A Three-Helix Minibinder on an Archaeal Cyclophilin TM1367-like Domain

The surface that this binder covers is rich in aromatic rings. The target is a cyclophilin TM1367-like domain-containing protein from Archaea, and the sequence used here may be one domain of it. At the centre of the patch are Trp44 and Trp73, both on strands, with Tyr49 and Tyr77 on strands nearby and Tyr89 in a loop. Pro74, Pro75 and Gly76 form a short helical stretch at one side, and Leu42, Leu43 and Met45 continue the surface around Trp44. Among these mostly uncharged groups sits one acidic side chain of note, Asp51. A partner for such a surface has to cover broad, flat, greasy rings and also offer something to a negative charge.

Target sequence: MRTMRIRITVEGKGHATGELDDRNPESARRIYDSLPIEGRALLWMEEVYFDIPLDLDYENPSDSASPGDISYWPPGYALCIFFGSTQPYSPVNHIGRITKNLELFFSVDEGDRIIIEREE

The binder is a minibinder of 71 residues folded as three helices. Helix 1 and helix 2 make the contacts, while helix 3 has none listed with the target. In the starting design, Ile9, Leu13, Met16 and Phe17 on helix 1 lie against the aromatic residues, and Arg19 and Arg23 reach Tyr49 and Asp51. From helix 2, Phe34 and Ile42 add further hydrophobic contact, and the backbones of Phe35 and Ala39 hydrogen-bond to the target's Tyr89.

Starting design: DRRERNEKIVSSLKAMFKRLFERYPDEPEEVYEFFVEGANKIMANTDDEELIELLEDAIEELREYAEELEQ

Predicted complex (target, then binder):
């Protein structure tokens, strides 16, 4: 059985590891199948986000987030990484968690290039 | 610096919503109401008076922006 593990690179700053889960399994599968993806970091409080080329609907949405959550936000077509106590602006589909080096995201500036790819 | 952090938060939120206005050009009032709903939630969950003031200013700014789009 295969774990959907991903590498998140902040160009010039380092990388983190994430694992997708089954809280929103179709959303997670669609995102995983679309990797690699990249974008330019936007910040909102302790959340990094950027648009991705997927139009996903709400699946099993949540009003809350914990540090380490990786999520999809349908209104903005955005992949989101929560790294502090910040709560989502509106409900999100959680798709996974950061499992190594969550601390990286405290160093992210707006405009940083973020690359997400499968990690074997 | 807390003031600078709060200004960045609100500036980023306004930029996010200007992109949403562009994505949903036929529904500017609905985008505005979505902004206000989230902004009110943030204000209800903080005691940072400077952040509240910045969000109240943003509500007025985006109201004017939405009204201009409807013309």
């Amino acid at each position: 059985m295969r774990t959907m593990r991903i590498r998140i690179t902040v160009e010039g700053k380092g990388h983190a590891t994430g694992e997708l889960d089954d809280r929103n399994p179709e959303s997670a599968r669609r995102i995983y199948d679309s990797l690699p993806i990249e974008g330019r970091a936007l910040l909102w409080m302790e959340e990094v986000y950027f648009d991705i080329p997927l139009d996903l609907d709400y699946e099993n949405p949540s009003d809350s987030a914990s540090p380490g959550d990786i999520s999809y936000w349908p209104p903005g077509y955005a992949l989101c990484i929560f790294f502090g106590s910040t709560q989502p602006y509106s409900p999100v589909n959680h798709i996974g968690r950061i499992t190594k080096n969550l601390e990286l995201f405290f160093s992210v500036d707006e405009g940083d290039r973020i690359i997400i790819e499968r990690e074997e | 610096d807390r003031r600078e952090r709060n200004e960045k938060i609100v500036s980023s939120l306004k930029a996010m919503f200007k992109r949403l206005f562009e994505r949903y050009p036929d529904e500017p009032e609905e985008v505005y109401e979505f902004f206000v709903e989230g902004a009110n939630k943030i204000m209800a969950n903080t005691d940072d008076e400077e952040l509240i003031e910045l969000l109240e200013d943003a509500i007025e700014e985006l109201r004017e922006y939405a009204e201009e789009l409807e013309q």

All structures here, and all effects on binding, come from computer prediction, and none has been measured in a laboratory. Each design below is compared with the reference, meaning the best-ranked design up to that point, and replaces it only if it ranks higher.

The first design carries the mutation Arg23→Lys, near the end of helix 1. Its predicted binding is improved, and it becomes the reference. Arg23 forms a salt bridge with the target's Asp51 and lies against Tyr77. Lys23 keeps the salt bridge, as its positive charge allows, but now rests on Gly76 instead of Tyr77. Elsewhere, the binder's Ile42 loses its contact with Trp44. The shorter, slimmer lysine may simply suit this spot better, though the contacts alone do not settle the matter.

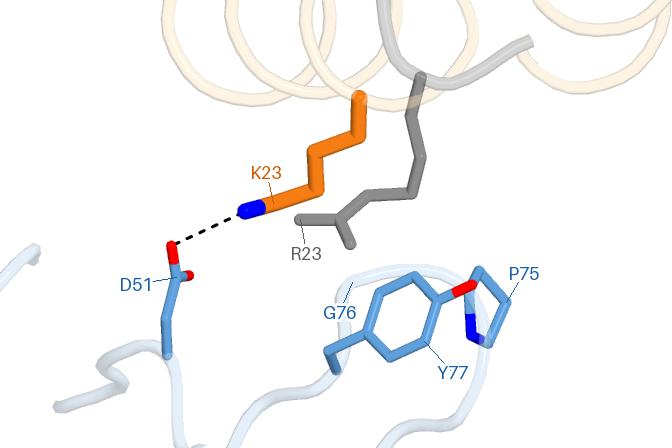
Close-up of Arg23→Lys, with the old side chain in gray, the new one in orange and the target's Asp51, Pro75, Gly76 and Tyr77 in blue. Dashes in these pictures mark polar contacts in a single prediction; the description keeps to bonds found in a majority of the models.

The next design combines Leu20→Met/Ile42→Val, one change on helix 1 and one on helix 2. It underperforms the reference in silico, so the reference stays. Leu20 lies against the target's Trp73; Met20 does too, and adds Pro75. Ile42 touches Tyr89, whereas Val42 touches Trp44. Some contacts appear elsewhere: Arg5 hydrogen-bonds to the backbone of Met45, and Lys8 meets Leu43 and pairs with Asp109. Others vanish, namely Met16 with Trp44, Arg19 with Leu42 and Lys23 with Gly76. Valine is smaller than isoleucine and may fill less of the space, but the two mutations came together and neither can be blamed alone.

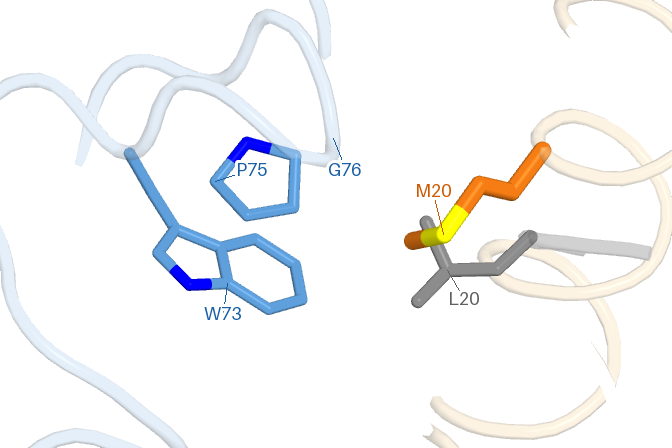
Close-up of Leu20→Met, shown with the target's Trp73, Pro75 and Gly76.

Leu13→Phe changes a residue in the middle of helix 1. Predicted affinity decreases by a large margin, and the mutation is not carried forward. Leu13 bridges two of the target's rings, Trp44 and Tyr89, while Phe13 holds only Tyr89. The neighbours shift as well: Met16 trades Tyr49 for Tyr89, Phe17 leaves Tyr89 and Phe35 takes it up, and Ser12 gains a hydrogen bond to the backbone of Leu43. A plausible reading is that the bulkier aromatic ring is too large for this position and disturbs the residues around it.

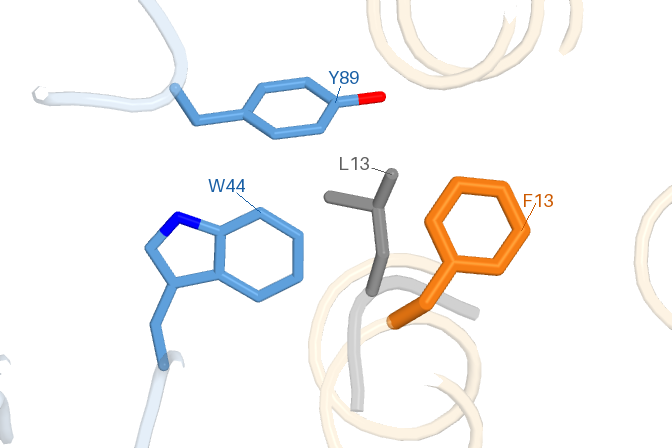
Close-up of Leu13→Phe, shown with the target's Trp44 and Tyr89.

Position 23 returns with Lys23→Gly, which removes the side chain altogether. This design is much less likely to bind, by the model, and the reference is kept. Lys23 had supplied the salt bridge to the target's Asp51 and a contact with Gly76. Glycine has no side chain and no charge to replace them, and the prediction no longer places the binder reliably here. The loss of the positive charge opposite Asp51 is the likeliest reason for the fall.

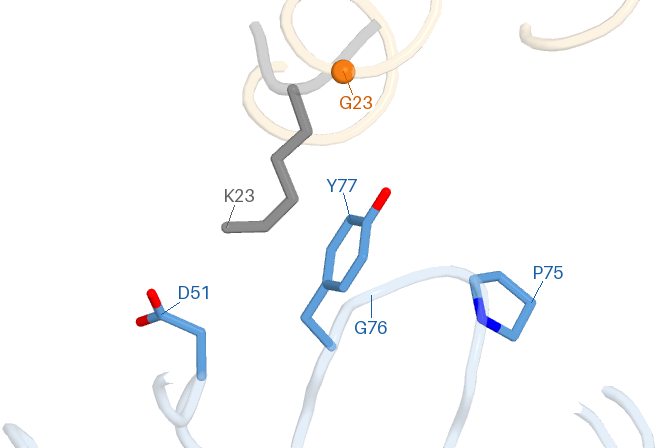
Close-up of Lys23→Gly, shown with the target's Asp51, Pro75, Gly76 and Tyr77.

Another pair follows, Met16→Phe/Phe34→Leu, which puts an aromatic ring on helix 1 and takes one away from helix 2. The pair is predicted to diminish binding greatly, and the reference does not change. In the reference, Met16 touches Trp44, Tyr49 and Trp73, and Phe34 touches Trp73, Pro75, Tyr89 and Ser90. With both residues replaced, neither position has a dependable placement against the target, so no new contacts can be compared. A stiff ring in place of flexible methionine might fit poorly among three aromatic residues, but this design cannot separate that effect from the change at position 34.

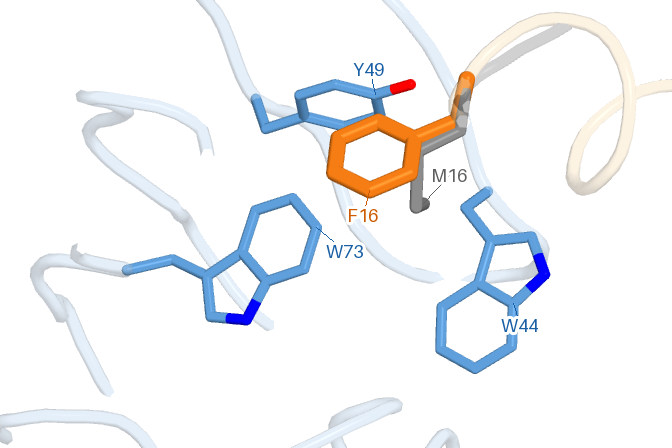
Close-up of Met16→Phe, with the variant laid onto the earlier design's pose and the target's Trp44, Tyr49 and Trp73 drawn.

Two more aromatic residues change together in Phe17→Arg/Phe35→Ser, again one on each contacting helix. The design falls far behind the reference in silico and is set aside. Phe17 lies against the target's Tyr89, and the backbone of Phe35 hydrogen-bonds to that same residue. After the mutations, the model gives no trustworthy arrangement at either site. Exchanging two hydrophobic side chains for a charged one and a small polar one probably weakens the greasy contact around Tyr89, although the share due to each is unknown.

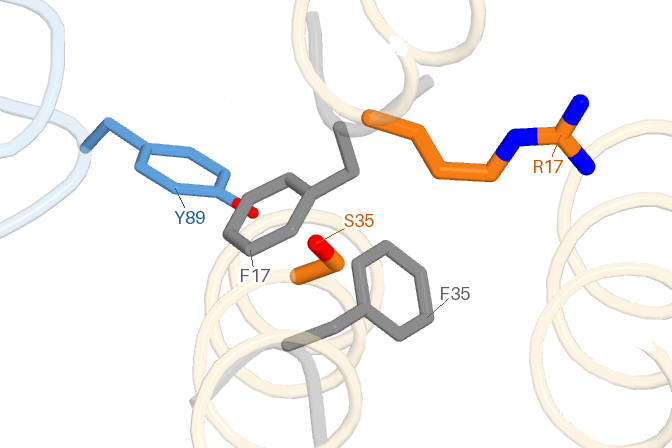
Close-up of Phe17→Arg and Phe35→Ser, shown with the target's Tyr89.

Leu20→Arg tests a charged side chain on helix 1, at a position that faces the target's Trp73. Predicted binding is sharply reduced, and Leu20 remains in the reference. The leucine's contact with Trp73 is hydrophobic; with arginine there, the predicted position of the binder becomes unreliable and no replacement contact can be read. The probable cause is that a long, charged side chain is a poor substitute for a compact, greasy one beside this ring.

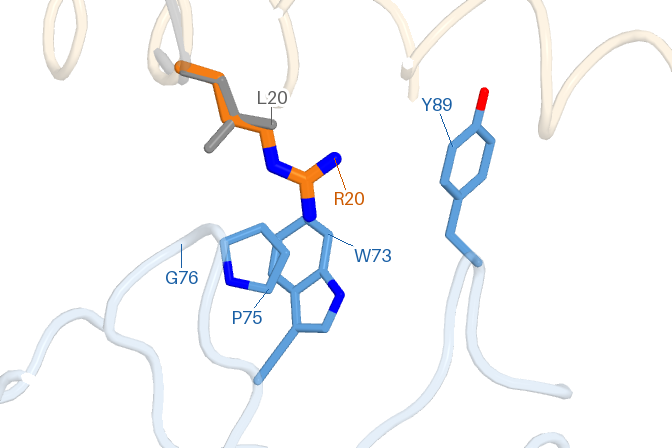
Close-up of Leu20→Arg, with the variant laid onto the earlier design's pose and the target's Trp73, Pro75, Gly76 and Tyr89 drawn.

Phe34→Leu now appears by itself on helix 2. This design outperforms the reference in silico and takes its place. The gain is not obvious from the contacts at position 34, because Phe34 touches Trp73, Pro75, Tyr89 and Ser90 while Leu34 keeps only Pro75. Elsewhere, the backbone of Ile9 gains a hydrogen bond to Trp44, and Ile42 meets Trp44 again. Perhaps the smaller leucine lets other parts of the binder settle more closely. The result also clarifies the earlier pair: since Phe34→Leu alone is favorable, Met16→Phe is the likely source of that design's large drop.

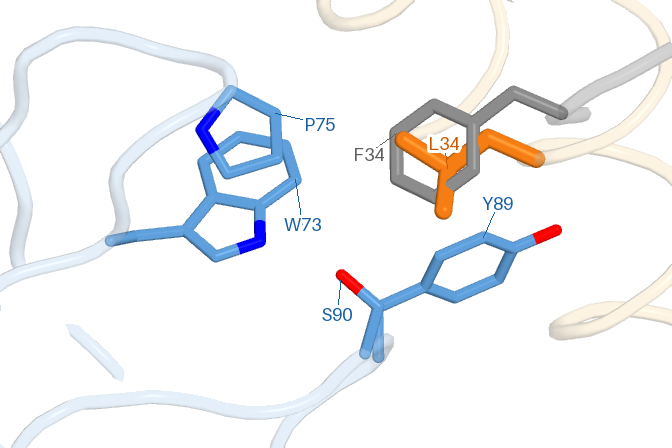
Close-up of Phe34→Leu, shown with the target's Trp73, Pro75, Tyr89 and Ser90.

With Leu34 in place, Lys23→Arg restores the starting residue at position 23. Predicted affinity decreases, and lysine is retained. Both side chains form the salt bridge with the target's Asp51 and both touch Tyr77, but Lys23 also contacts Gly76 and Arg23 does not. Charge is therefore not the difference between them. The lost contact with Gly76 may contribute, and the preference for lysine now holds in two versions of the binder.

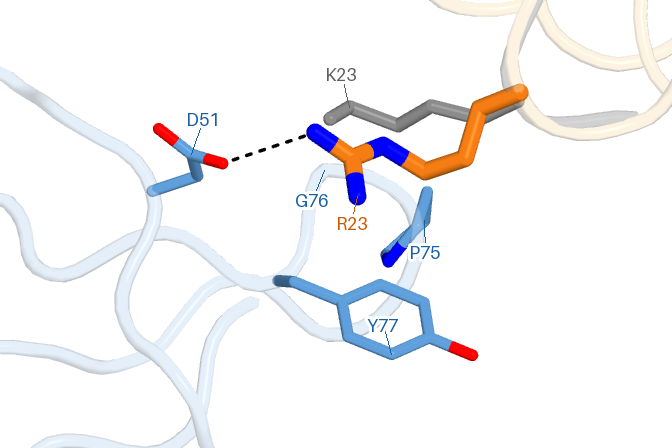
Close-up of Lys23→Arg, shown with the target's Asp51, Pro75, Gly76 and Tyr77.

Ser12→Gln/Leu13→Ala changes two neighbours on helix 1, lengthening one side chain and shortening the other. The pair is predicted to boost binding, and this design becomes the reference. Ser12 has only marginal contact with Leu43 and Trp44, whereas Gln12 lies against both and hydrogen-bonds to the backbone of Met45. Leu13 touches Trp44 and Tyr89; Ala13 keeps Trp44 alone. Around them, Ile9 gives up its backbone hydrogen bond to Trp44 but lies against that ring, while Met16 and Phe35 both gain contact with Tyr89. The longer, polar glutamine probably helps by reaching more of the target, yet the two mutations were not tested apart.

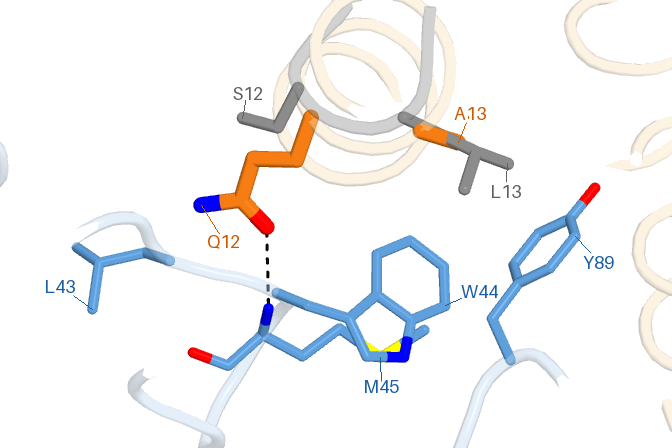
Close-up of Ser12→Gln and Leu13→Ala, shown with the target's Leu43, Trp44, Met45 and Tyr89.

Arginine is tried again at position 20 in Leu20→Arg/Leu34→Met, this time with a longer side chain on helix 2. By the model, the design is far less likely to bind than the reference, which stands. Leu20 touches Trp73 and Pro75, while Arg20 keeps Pro75, adds a hydrogen bond to its backbone and gives up Trp73. Met34 still touches Pro75 but loses Ser90. Phe17 picks up Trp73 and Arg19 pairs with Asp51, whereas Lys23 leaves Gly76 and Tyr24 loses both its contacts with Pro75. The new polar contacts evidently do not compensate in the prediction. Arginine at position 20 also did badly alone, so it is the likelier culprit, though the part played by Met34 remains open.

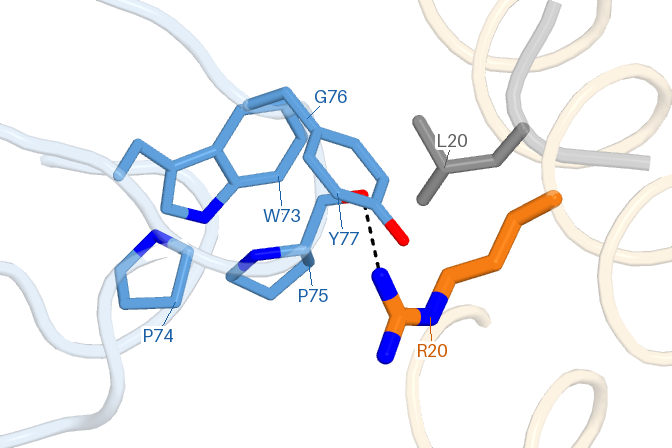
Close-up of Leu20→Arg, shown with the target's Trp73, Pro74, Pro75, Gly76 and Tyr77.

Glu29→Gln removes a negative charge from helix 2. Predicted binding is unchanged, and the reference keeps its glutamate. Neither residue has a lasting contact with the target, which fits the lack of effect.

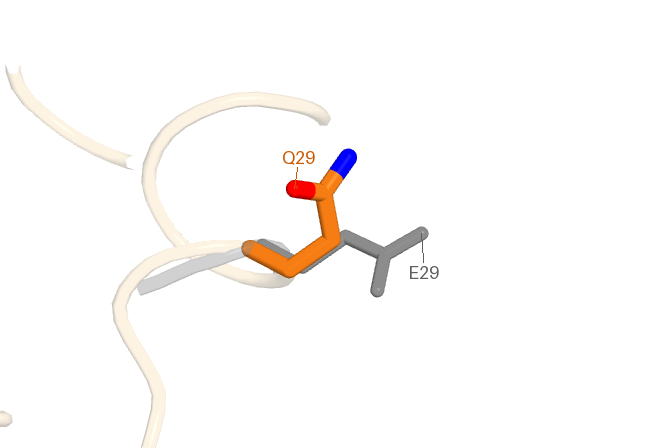
Close-up of Glu29→Gln, where no target residue is close enough to be drawn.

Tyr24→His alters the loop that follows helix 1. The design performs on a par with the reference in silico, and Tyr24 is kept. Either side chain hydrogen-bonds to the backbone of the target's Pro75. Tyrosine also lies against Pro75, while histidine lies against Tyr77 instead. Both are aromatic and able to hydrogen-bond, which may be why the exchange costs nothing in the prediction.

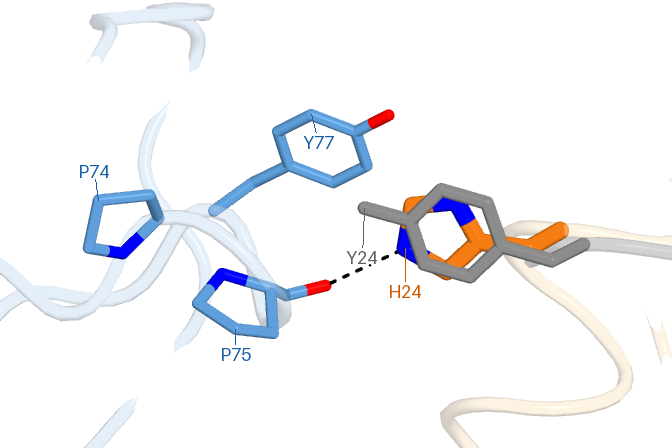
Close-up of Tyr24→His, shown with the target's Pro74, Pro75 and Tyr77.

Glu70→Ala trims a charged side chain near the end of helix 3. It leaves predicted affinity essentially where it was, and the reference is not replaced. Position 70 has no persistent contact with the target before or after the mutation, so there is little at the interface for it to change.

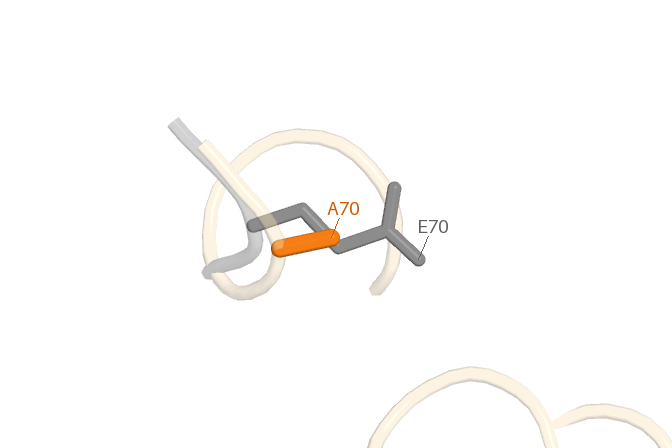
Close-up of Glu70→Ala, where no target residue is close enough to be drawn.

Ile42→Leu exchanges one hydrophobic side chain for another of the same size on helix 2. The model sees no real difference in binding, and Ile42 stays. Both residues touch the target's Trp44 and Tyr89, and their similar size and greasiness offer a simple explanation.

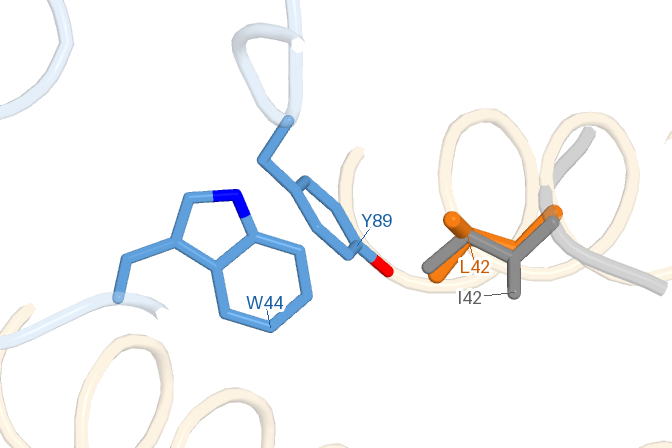
Close-up of Ile42→Leu, shown with the target's Trp44 and Tyr89.

Arg2→Gln takes a positive charge from the start of helix 1. Predicted binding holds level, and the mutation is not adopted. Neither arginine nor glutamine makes a stable contact with the target at this position, in keeping with the neutral outcome.

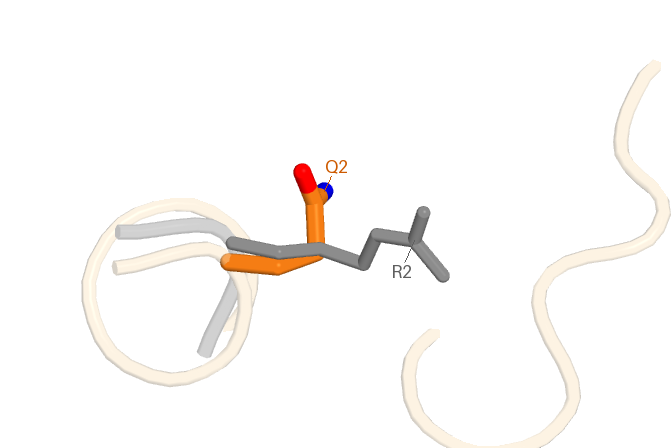
Close-up of Arg2→Gln, where no target residue is close enough to be drawn.

The best design overall is therefore the one that arose with Ser12→Gln/Leu13→Ala. It differs from the starting design by four mutations, Ser12→Gln, Leu13→Ala, Arg23→Lys and Phe34→Leu, and is predicted to bind far better than that start.

Best design: DRRERNEKIVSQAKAMFKRLFEKYPDEPEEVYELFVEGANKIMANTDDEELIELLEDAIEELREYAEELEQ

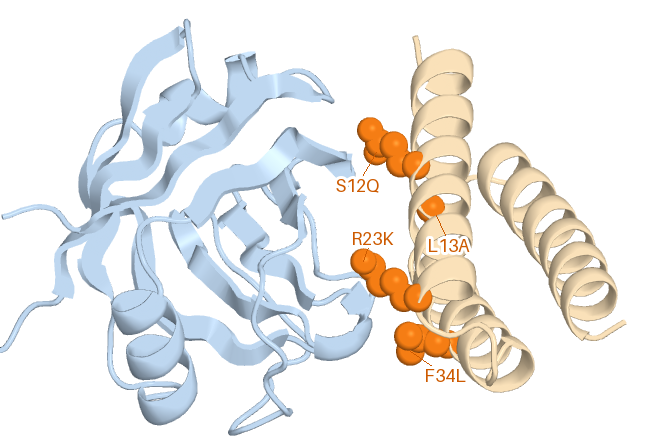
The whole complex of the best design, with the target in pale blue, the binder in pale orange and the side chains that differ from the start as orange spheres.

Taken together, the predictions favor a binder that covers this target's aromatic patch with hydrophobic side chains of fitted size and answers Asp51 with a positive charge. Helix 1 carries most of the interface. At position 23, lysine is preferred to arginine, and glycine, which has no charge, is much worse. Position 20 favors leucine beside Trp73 and Pro75, and arginine should be avoided there; methionine was tried only alongside another change. Position 16 favors flexible methionine among Trp44, Tyr49, Trp73 and Tyr89, with phenylalanine probably harmful. Position 13 does not tolerate phenylalanine, while alanine does well beside Gln12, a pairing whose credit cannot be divided.

On helix 2, leucine is favored over phenylalanine at position 34, even though it makes fewer direct contacts, a reminder that more contact is not always better. Position 42 accepts isoleucine or leucine equally against Trp44 and Tyr89, and the case against valine is uncertain because it came with a second mutation. Phe17 and Phe35 are best left hydrophobic near Tyr89, since replacing both with polar residues is costly, though it is not known which matters more. In the loop, tyrosine and histidine both serve at position 24, where a hydrogen bond to the backbone of Pro75 is kept. Changes at positions 2, 29 and 70, away from the target, make no predicted difference, so effort is better spent on the residues that touch it.